Designing a minibinder against a bacterial CheW-like domain-containing protein

A phenylalanine in a proline-rich loop is the landmark of this site on a bacterial CheW-like domain-containing protein. Nearby lie a hydrophobic patch and a second loop bearing an arginine and a tryptophan.

Target sequence: MTGEADSAAIATPPSGSRFILAQLDRLTLVFPANLVAETLLIERSQILPIPFYSSVVLGCIHHAGQLVPLVVTDALFGISSPLTKERLTVVRLGEQAQKFAGVGLVVERFLSSQTSEQLPAEIFNSDLYFPATESDATLKLFRTQLLSDELFLPQRWAASTSRS

Starting binder, 80 residues: MLEELIKKGIELADSIDGVSDEEKSEYTKLYVSLNKAKEQGISEEELIEGQVKISPPKYRKEAKIYARKMIKILKEKEKQ

In silico complex, binder last:
């Protein structure tokens, strides 16, 4: 393995590494705990809308003296789930997320914290684990590569491109 | 009240000529955000700085210019 990206894609996590599991509809998103600064429960009324960015950007909240941008995490996976709850669960990324540090990912709810040994090994090789039955959740390993700079570029409203 | 802010934002956005329904929705968001930030004691400049921090560093200057331009348009319509 010669590339850093290739090595990271197939790296087995250290024994006992912790992961935070969060629900997104039928998908369970698996966050390496070292990417997470904190989880928050916020009220929709706290959200300041952010105009002129991709609809993936829900808005921001004022938290601990900073404005924390919020991402509609469902939208990253093509999931159309309405945000109907008054209280929203947010996974705020920490310093290990590098240029995305401080970004808040809105999820449906927190599920659990687990160690690497409690998770199917397949998720670390391929990012996904497809359960044998459709009633079980699909697991998706969160990597910062799921976020791109293009999600966070300010949008100029070029009238012709947004309609076509 | 949030509902009242949204209604006023929609009315104001509707008055902006030559913009699409999507653009009007964005101006409504801007009106709401400015007023909610004011209620929370967040200055207009703090709001702009906080919002553009979502952008990669190399695009933040452009994002600030754009945000200020849109705020100016909205404020001009509010005065009318």
């Amino acid at each position: 393995m010669t590339g850093e990206a290739d090595s990271a894609a197939i790296a087995t996590p250290p024994s006992g590494s912790r992961f935070i599991l969060a629900q997104l509809d039928r998908l369970t998103l698996v966050f390496p705990a070292n990417l997470v600064a904190e989880t928050l429960l916020i009220e929709r009324s706290q959200i300041l809308p952010i105009p002129f960015y991709s609809s993936v950007v829900l808005g921001c909240i004022h938290h601990a003296g900073q404005l924390v941008p919020l991402v509609v995490t469902d939208a990253l996976f093509g999931i159309s789930s309405p945000l109907t709850k008054e209280r929203l669960t947010v996974v705020r990324l920490g310093e290990q997320a590098q240029k995305f540090a401080g970004v808040g990912l809105v999820v449906e709810r927190f599920l659990s914290s687990q160690t690497s040994e409690q998770l199917p090994a397949e998720i670390f090789n391929s990012d996904l684990y497809f359960p044998a039955t459709e009633s079980d959740a699909t697991l998706k390993l969160f990597r910062t590569q799921l976020l791109s700079d293009e999600l966070f570029l300010p949008q100029r409203w070029a009238a012709s491109t947004s309609r076509s | 009240m949030l509902e009242e802010l949204i209604k006023k934002g929609i009315e104001l956005a509707d008055s902006i000529d030559g913009v699409s329904d999507e653009e009007k929705s964005e101006y409504t968001k801007l009106y709401v955000s400015l007023n909610k930030a004011k209620e929370q004691g967040i200055s207009e400049e703090e709001l702009i700085e906080g919002q553009v921090k979502i952008s990669p560093p190399k695009y933040r200057k452009e994002a600030k210019i754009y945000a200020r331009k849109m705020i100016k348009i909205l404020k001009e319509k509010e005065k009318q």

Each round makes one or more substitutions in the parent, the best design so far. All structures and changes in binding come from computation, not experiment.

Round 1. Y66L is expected to reduce affinity. In binder helix 4, Tyr66 lies against target Phe52 and Trp157, whereas leucine reaches only Phe52. The larger ring probably helps by spanning both loops.

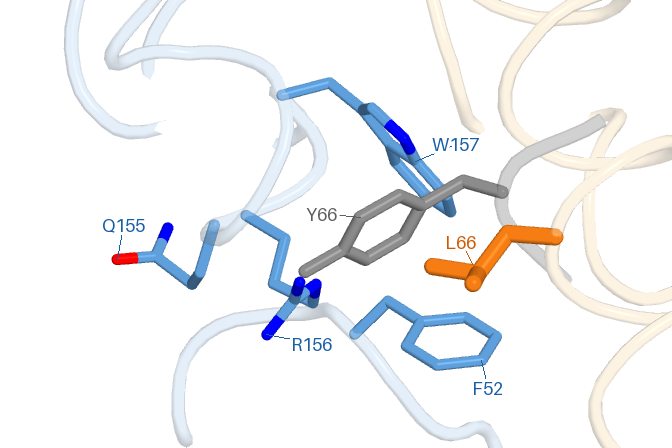
Y66L beside target Phe52 and Trp157, with the old side chain gray, the new one orange and target residues blue. Throughout, dashed lines are the polar contacts of just the one model drawn; the discussion ignores those that don't recur across predictions.

Round 2. S33N, S55R and E62S together come out far behind in the prediction. The parent's Ser33 hydrogen-bonds to the backbone of target Pro49 and its Ser55 to target Tyr53, while its Glu62 has no steady partner. The variant cannot be placed reliably on the target, and no single substitution can be blamed.

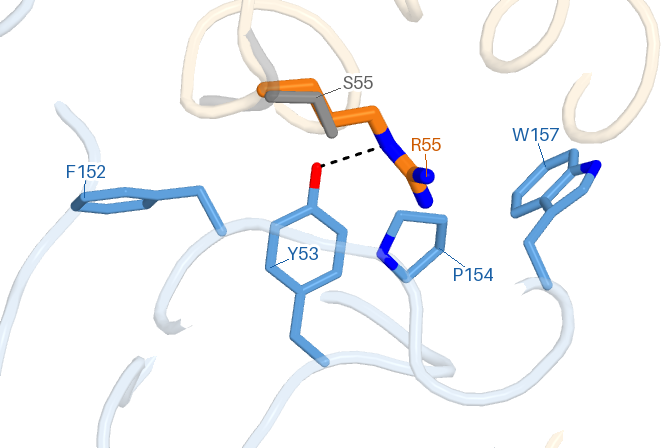
S55R with target Tyr53, Phe152, Pro154 and Trp157.

Round 3. I54A is computed to be strongly unfavorable. Ile54, in binder helix 3, nestles among target Tyr53, Val57, Pro69 and Phe152. Alanine yields no dependable model of the complex, probably because a methyl group cannot cover this hydrophobic patch.

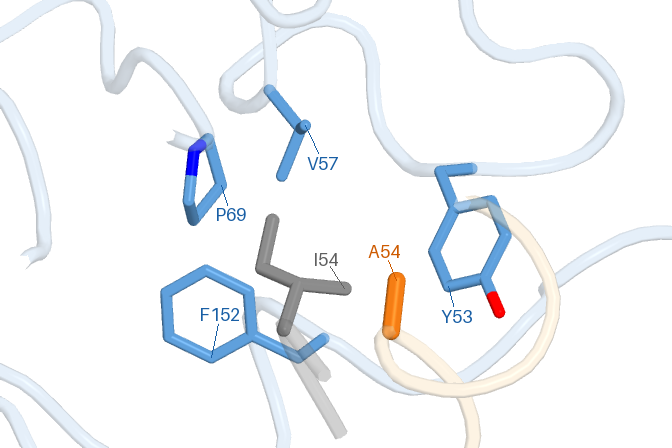
I54A with target Tyr53, Val57, Pro69 and Phe152.

Round 4. G50W comes out behind in the prediction. Gly50 of binder helix 3 only grazes target Leu67. Tryptophan meets target Ile50, Cys60, Leu67 and Pro69 and hydrogen-bonds to the Leu67 backbone, but binder Gln51 loses its contact with Ile50. The added contacts do not explain the setback, though the bulky ring may disturb the neighboring fit.

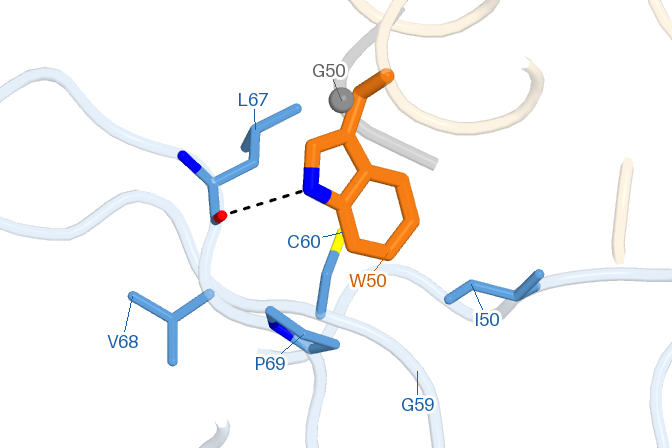
G50W with target Ile50, Cys60, Leu67 and Pro69.

Round 5. S55L is expected to reduce affinity sharply. Ser55, in the loop after binder helix 3, hydrogen-bonds to target Tyr53, and with leucine no reliable binding mode emerges. Either the added bulk or the missing hydroxyl could be responsible.

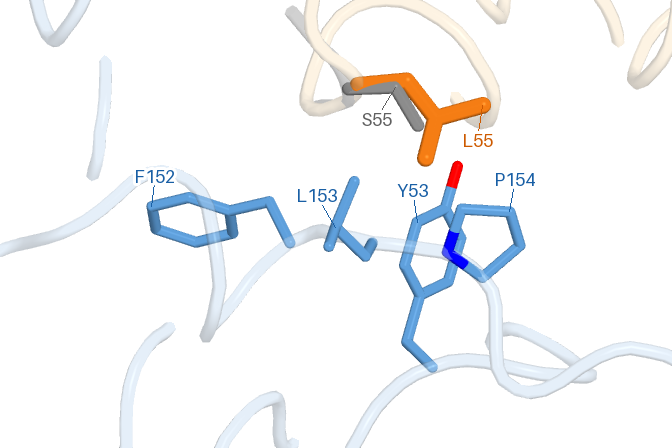
S55L with target Tyr53, Phe152, Leu153 and Pro154.

Round 6. E26D is expected to enhance affinity and is carried forward. In binder helix 2, both acids rest on target Pro51 and Phe52 and hydrogen-bond to the Phe52 backbone. Aspartate gives up contact with target Trp157 but forms a salt bridge with target Arg156. The shorter side chain seems to position its carboxylate for both polar partners at once.

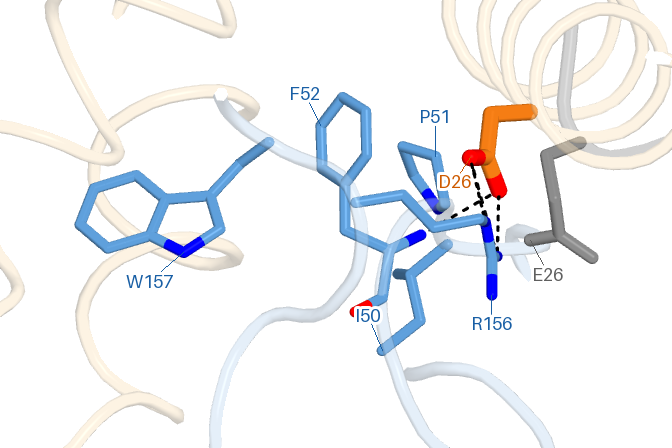
E26D with target Pro51, Phe52, Arg156 and Trp157.

Round 7. D26M falls behind the new parent in the prediction. Methionine merely brushes the target, losing both the backbone hydrogen bond and the salt bridge. Target Arg156 also parts from binder Glu22 and pairs with binder Glu62, which apparently does not compensate.

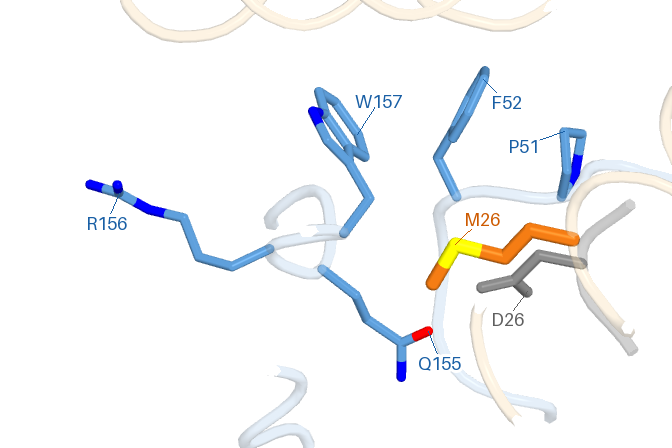
D26M with target Pro51, Phe52, Gln155 and Arg156.

Round 8. D26L is computed to be highly unfavorable. Leucine touches target Pro51 and Trp157 but makes neither of aspartate's polar interactions. Binder Tyr66 loses target Phe52, although the backbone of binder Gln51 gains a hydrogen bond to target Tyr53. Both nonpolar replacements suggest that this position needs its carboxylate.

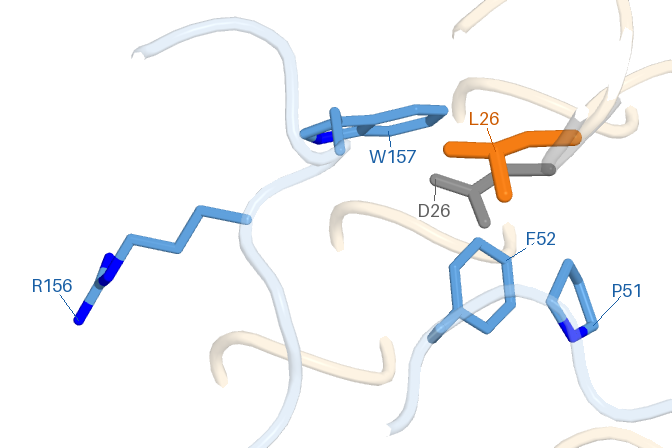
D26L with target Pro51, Phe52, Arg156 and Trp157.

Round 9. Combining S33N, L47F and Q51N is expected to reduce affinity greatly. In the parent, Ser33 bonds to the backbone of target Pro49, Leu47 skims target Leu48 and Leu67, and Gln51 leans on target Ile50. The variant has no trustworthy bound structure. S33N also appears in round 2, making it a suspect, but neither round isolates it.

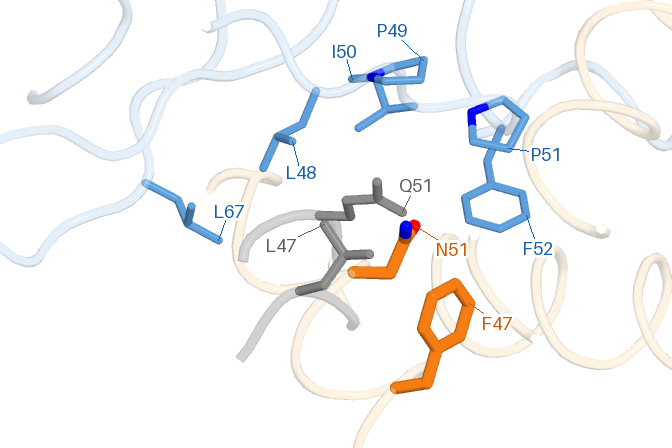
Q51N and L47F with target Leu48, Ile50 and Leu67.

Round 10. The prediction puts L30S, S33R and M70D far behind the parent. Binder Ser30 nearly loses the contact leucine makes with target Pro51, and binder Arg33 lies along target Pro49 and Pro51 without serine's hydrogen bond. Binder Asp70 still meets target Phe52, but sets a charge against a nonpolar ring. Any of these could contribute.

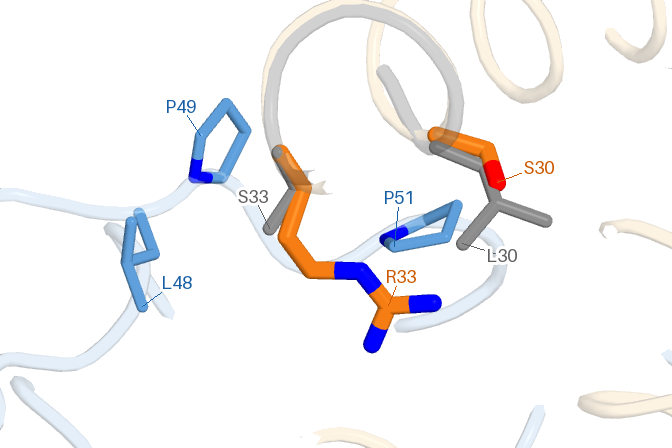
S33R and L30S with target Leu48, Pro49 and Pro51.

Round 11. I54E is computed to be very unfavorable. Isoleucine's partners, target Tyr53, Pro69 and Phe152, offer little to a carboxylate, and no convincing complex is found. Taken with I54A, this suggests that the patch requires both bulk and nonpolar character.

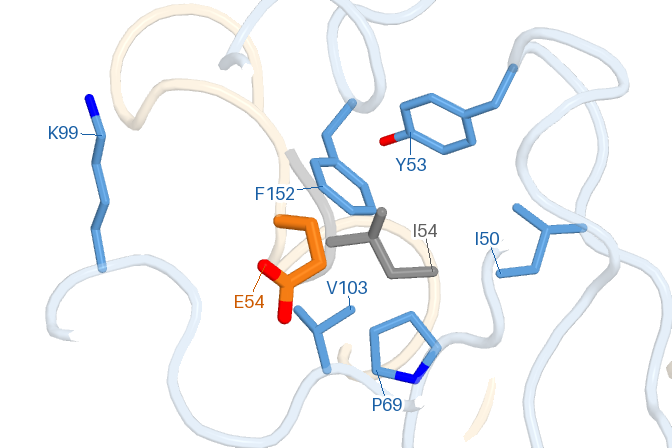
I54E with target Tyr53, Pro69 and Phe152.

Round 12. Q51L comes out ahead in the prediction and joins E26D in the parent. In binder helix 3, leucine keeps glutamine's contact with target Ile50, adds target Pro51, and hydrogen-bonds through its own backbone to target Tyr53. Elsewhere, binder Lys53 gains a bond to the backbone of target Leu67, while binder Met70 leaves target Phe52. A nonpolar side chain plausibly suits this greasy stretch of loop better than an amide.

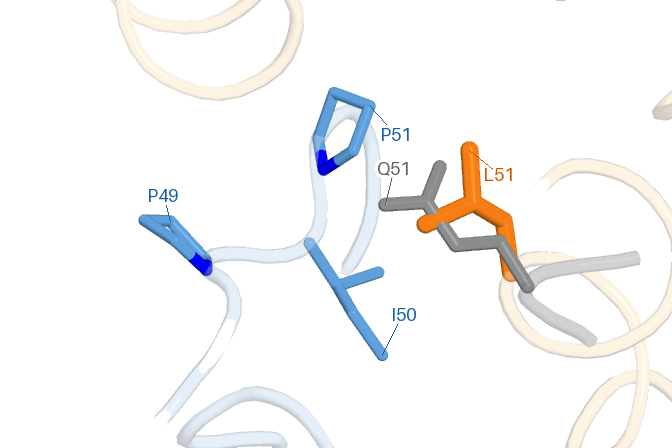
Q51L with target Pro49, Ile50 and Pro51.

Round 13. K36R, P56N and E62D are together expected to reduce affinity markedly. Binder Lys36 bonds to the backbones of target Ser45 and Ile47, whereas arginine keeps only Ser45. Binder Pro56 sits against target Asp149 and Leu153, while asparagine hardly reaches the surface. Either acid at binder position 62 contacts target Trp157, so the first two substitutions seem the likelier causes.

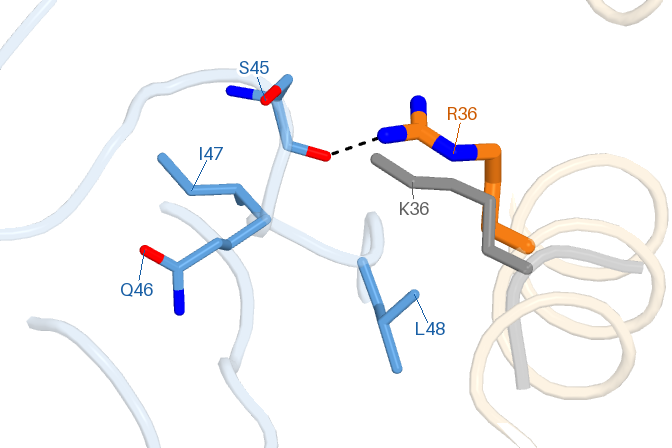
K36R with target Ser45, Ile47 and Leu48.

Round 14. K29N, S55A and A67I are computed to be favorable as a set, and all three are kept. In binder helix 2, Asn29 trades lysine's contact with target Pro51 for a hydrogen bond to the backbone of target Ile50. Binder Ala55 fits against target Tyr53 and Pro154 and bonds to Tyr53 through its backbone, while binder Ile67, like the alanine it replaces, touches target Phe52. The credit cannot be divided, but the tolerance of Ala55 suggests that bulk is the problem with S55L.

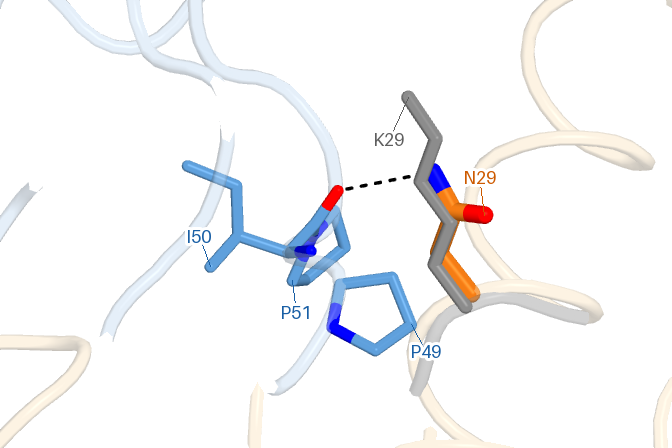
K29N with target Pro49, Ile50 and Pro51.

Round 15. With N29E, the design comes out behind in the prediction. Glutamate touches target Pro49 and Pro51 but loses the bond to the backbone of target Ile50, and binder Leu51 and Met70 both lose Pro51. Asparagine's amide can donate a hydrogen bond where a carboxylate cannot, which may explain the difference.

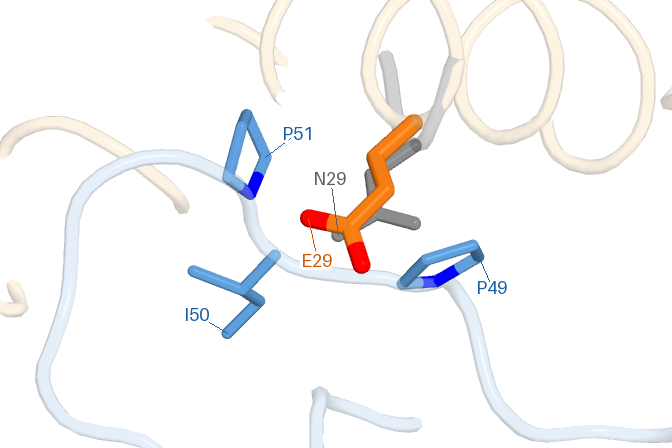
N29E with target Pro49, Ile50 and Pro51.

Round 16. S33M, K36N and E46I are computed to be strongly unfavorable. Binder Met33 and Asn36 both contact target Leu48, but the hydrogen bonds to the target backbone at Ser45, Ile47 and Pro49 disappear. Binder position 46 stays at the fringe of the interface, so the lost bonds are the likeliest cause.

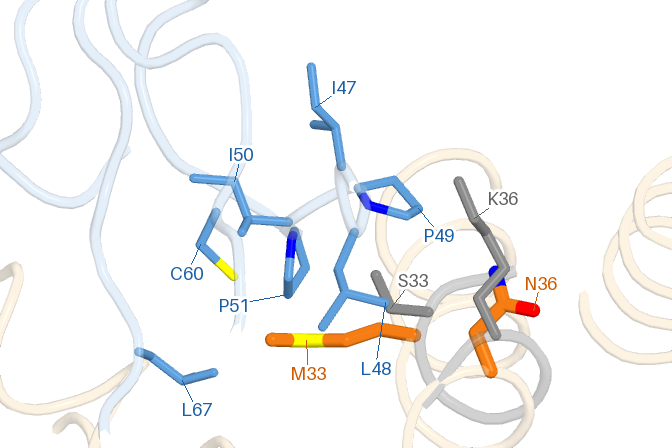
S33M and K36N with target Ile47, Leu48 and Pro49.

Round 17. N29V, A37Y and L51I come out far behind in the prediction. Binder Tyr37 reaches well beyond alanine, meeting target Leu48, Pro49 and Leu67 and bonding to the Pro49 backbone, and binder Ile51 adds target Phe52 and Trp157. Yet binder positions 26, 29 and 36 lose their bonds to the target backbone at Phe52, Ile50 and Ser45, respectively. The new contacts apparently cannot replace that network.

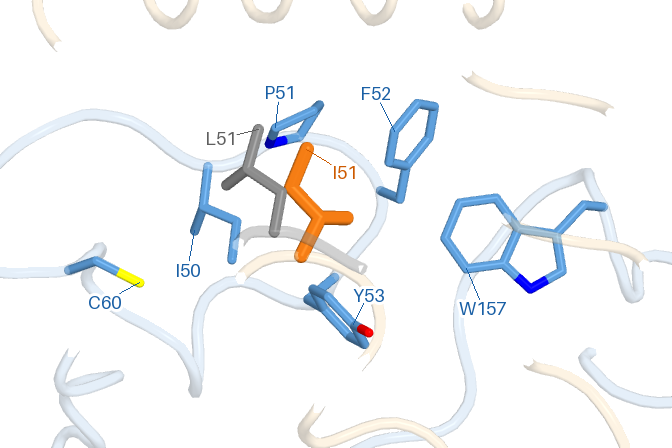
L51I with target Ile50, Pro51, Phe52 and Trp157.

The best design is that of round 14, carrying E26D, K29N, Q51L, S55A and A67I. It comes out far ahead of the starting binder in the prediction, and its interface is modelled with confidence.

Final sequence: MLEELIKKGIELADSIDGVSDEEKSDYTNLYVSLNKAKEQGISEEELIEGLVKIAPPKYRKEAKIYIRKMIKILKEKEKQ

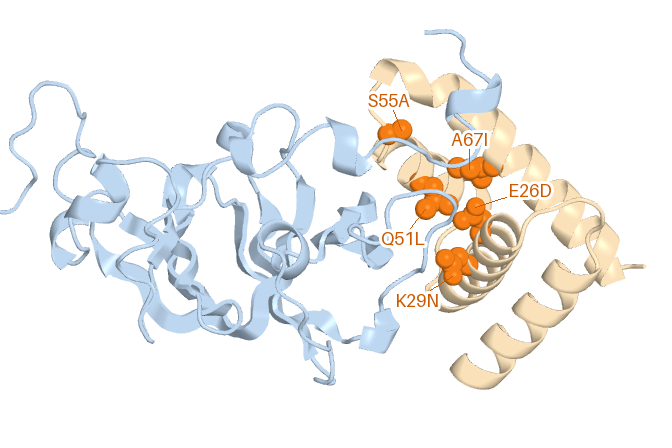
The final complex, with the target pale blue, the binder pale orange and side chains that differ from the start as orange spheres.

The predictions favor a binder that hydrogen-bonds to the target backbone between Ser45 and Phe52. Binder helix 2 does this with Asp26, Asn29, Ser33 and Lys36, and Asp26 also pairs with target Arg156. The evidence for Ser33 and Lys36 is less direct, since they change only alongside other residues.

Beside this polar row, the models favor fitted nonpolar side chains: binder Leu51 against target Ile50 and Pro51, binder Ile54 among target Tyr53, Pro69 and Phe152, and the ring of binder Tyr66 across target Phe52 and Trp157. In the binder loop, they prefer a small residue at 55, probably with Pro56 beside it. They disfavor a nonpolar residue at binder position 26, glutamate at 29, a small or charged residue at 54, and bulk at 50 or 55. Extra packing that comes at the cost of hydrogen bonds to the target backbone is expected to reduce affinity.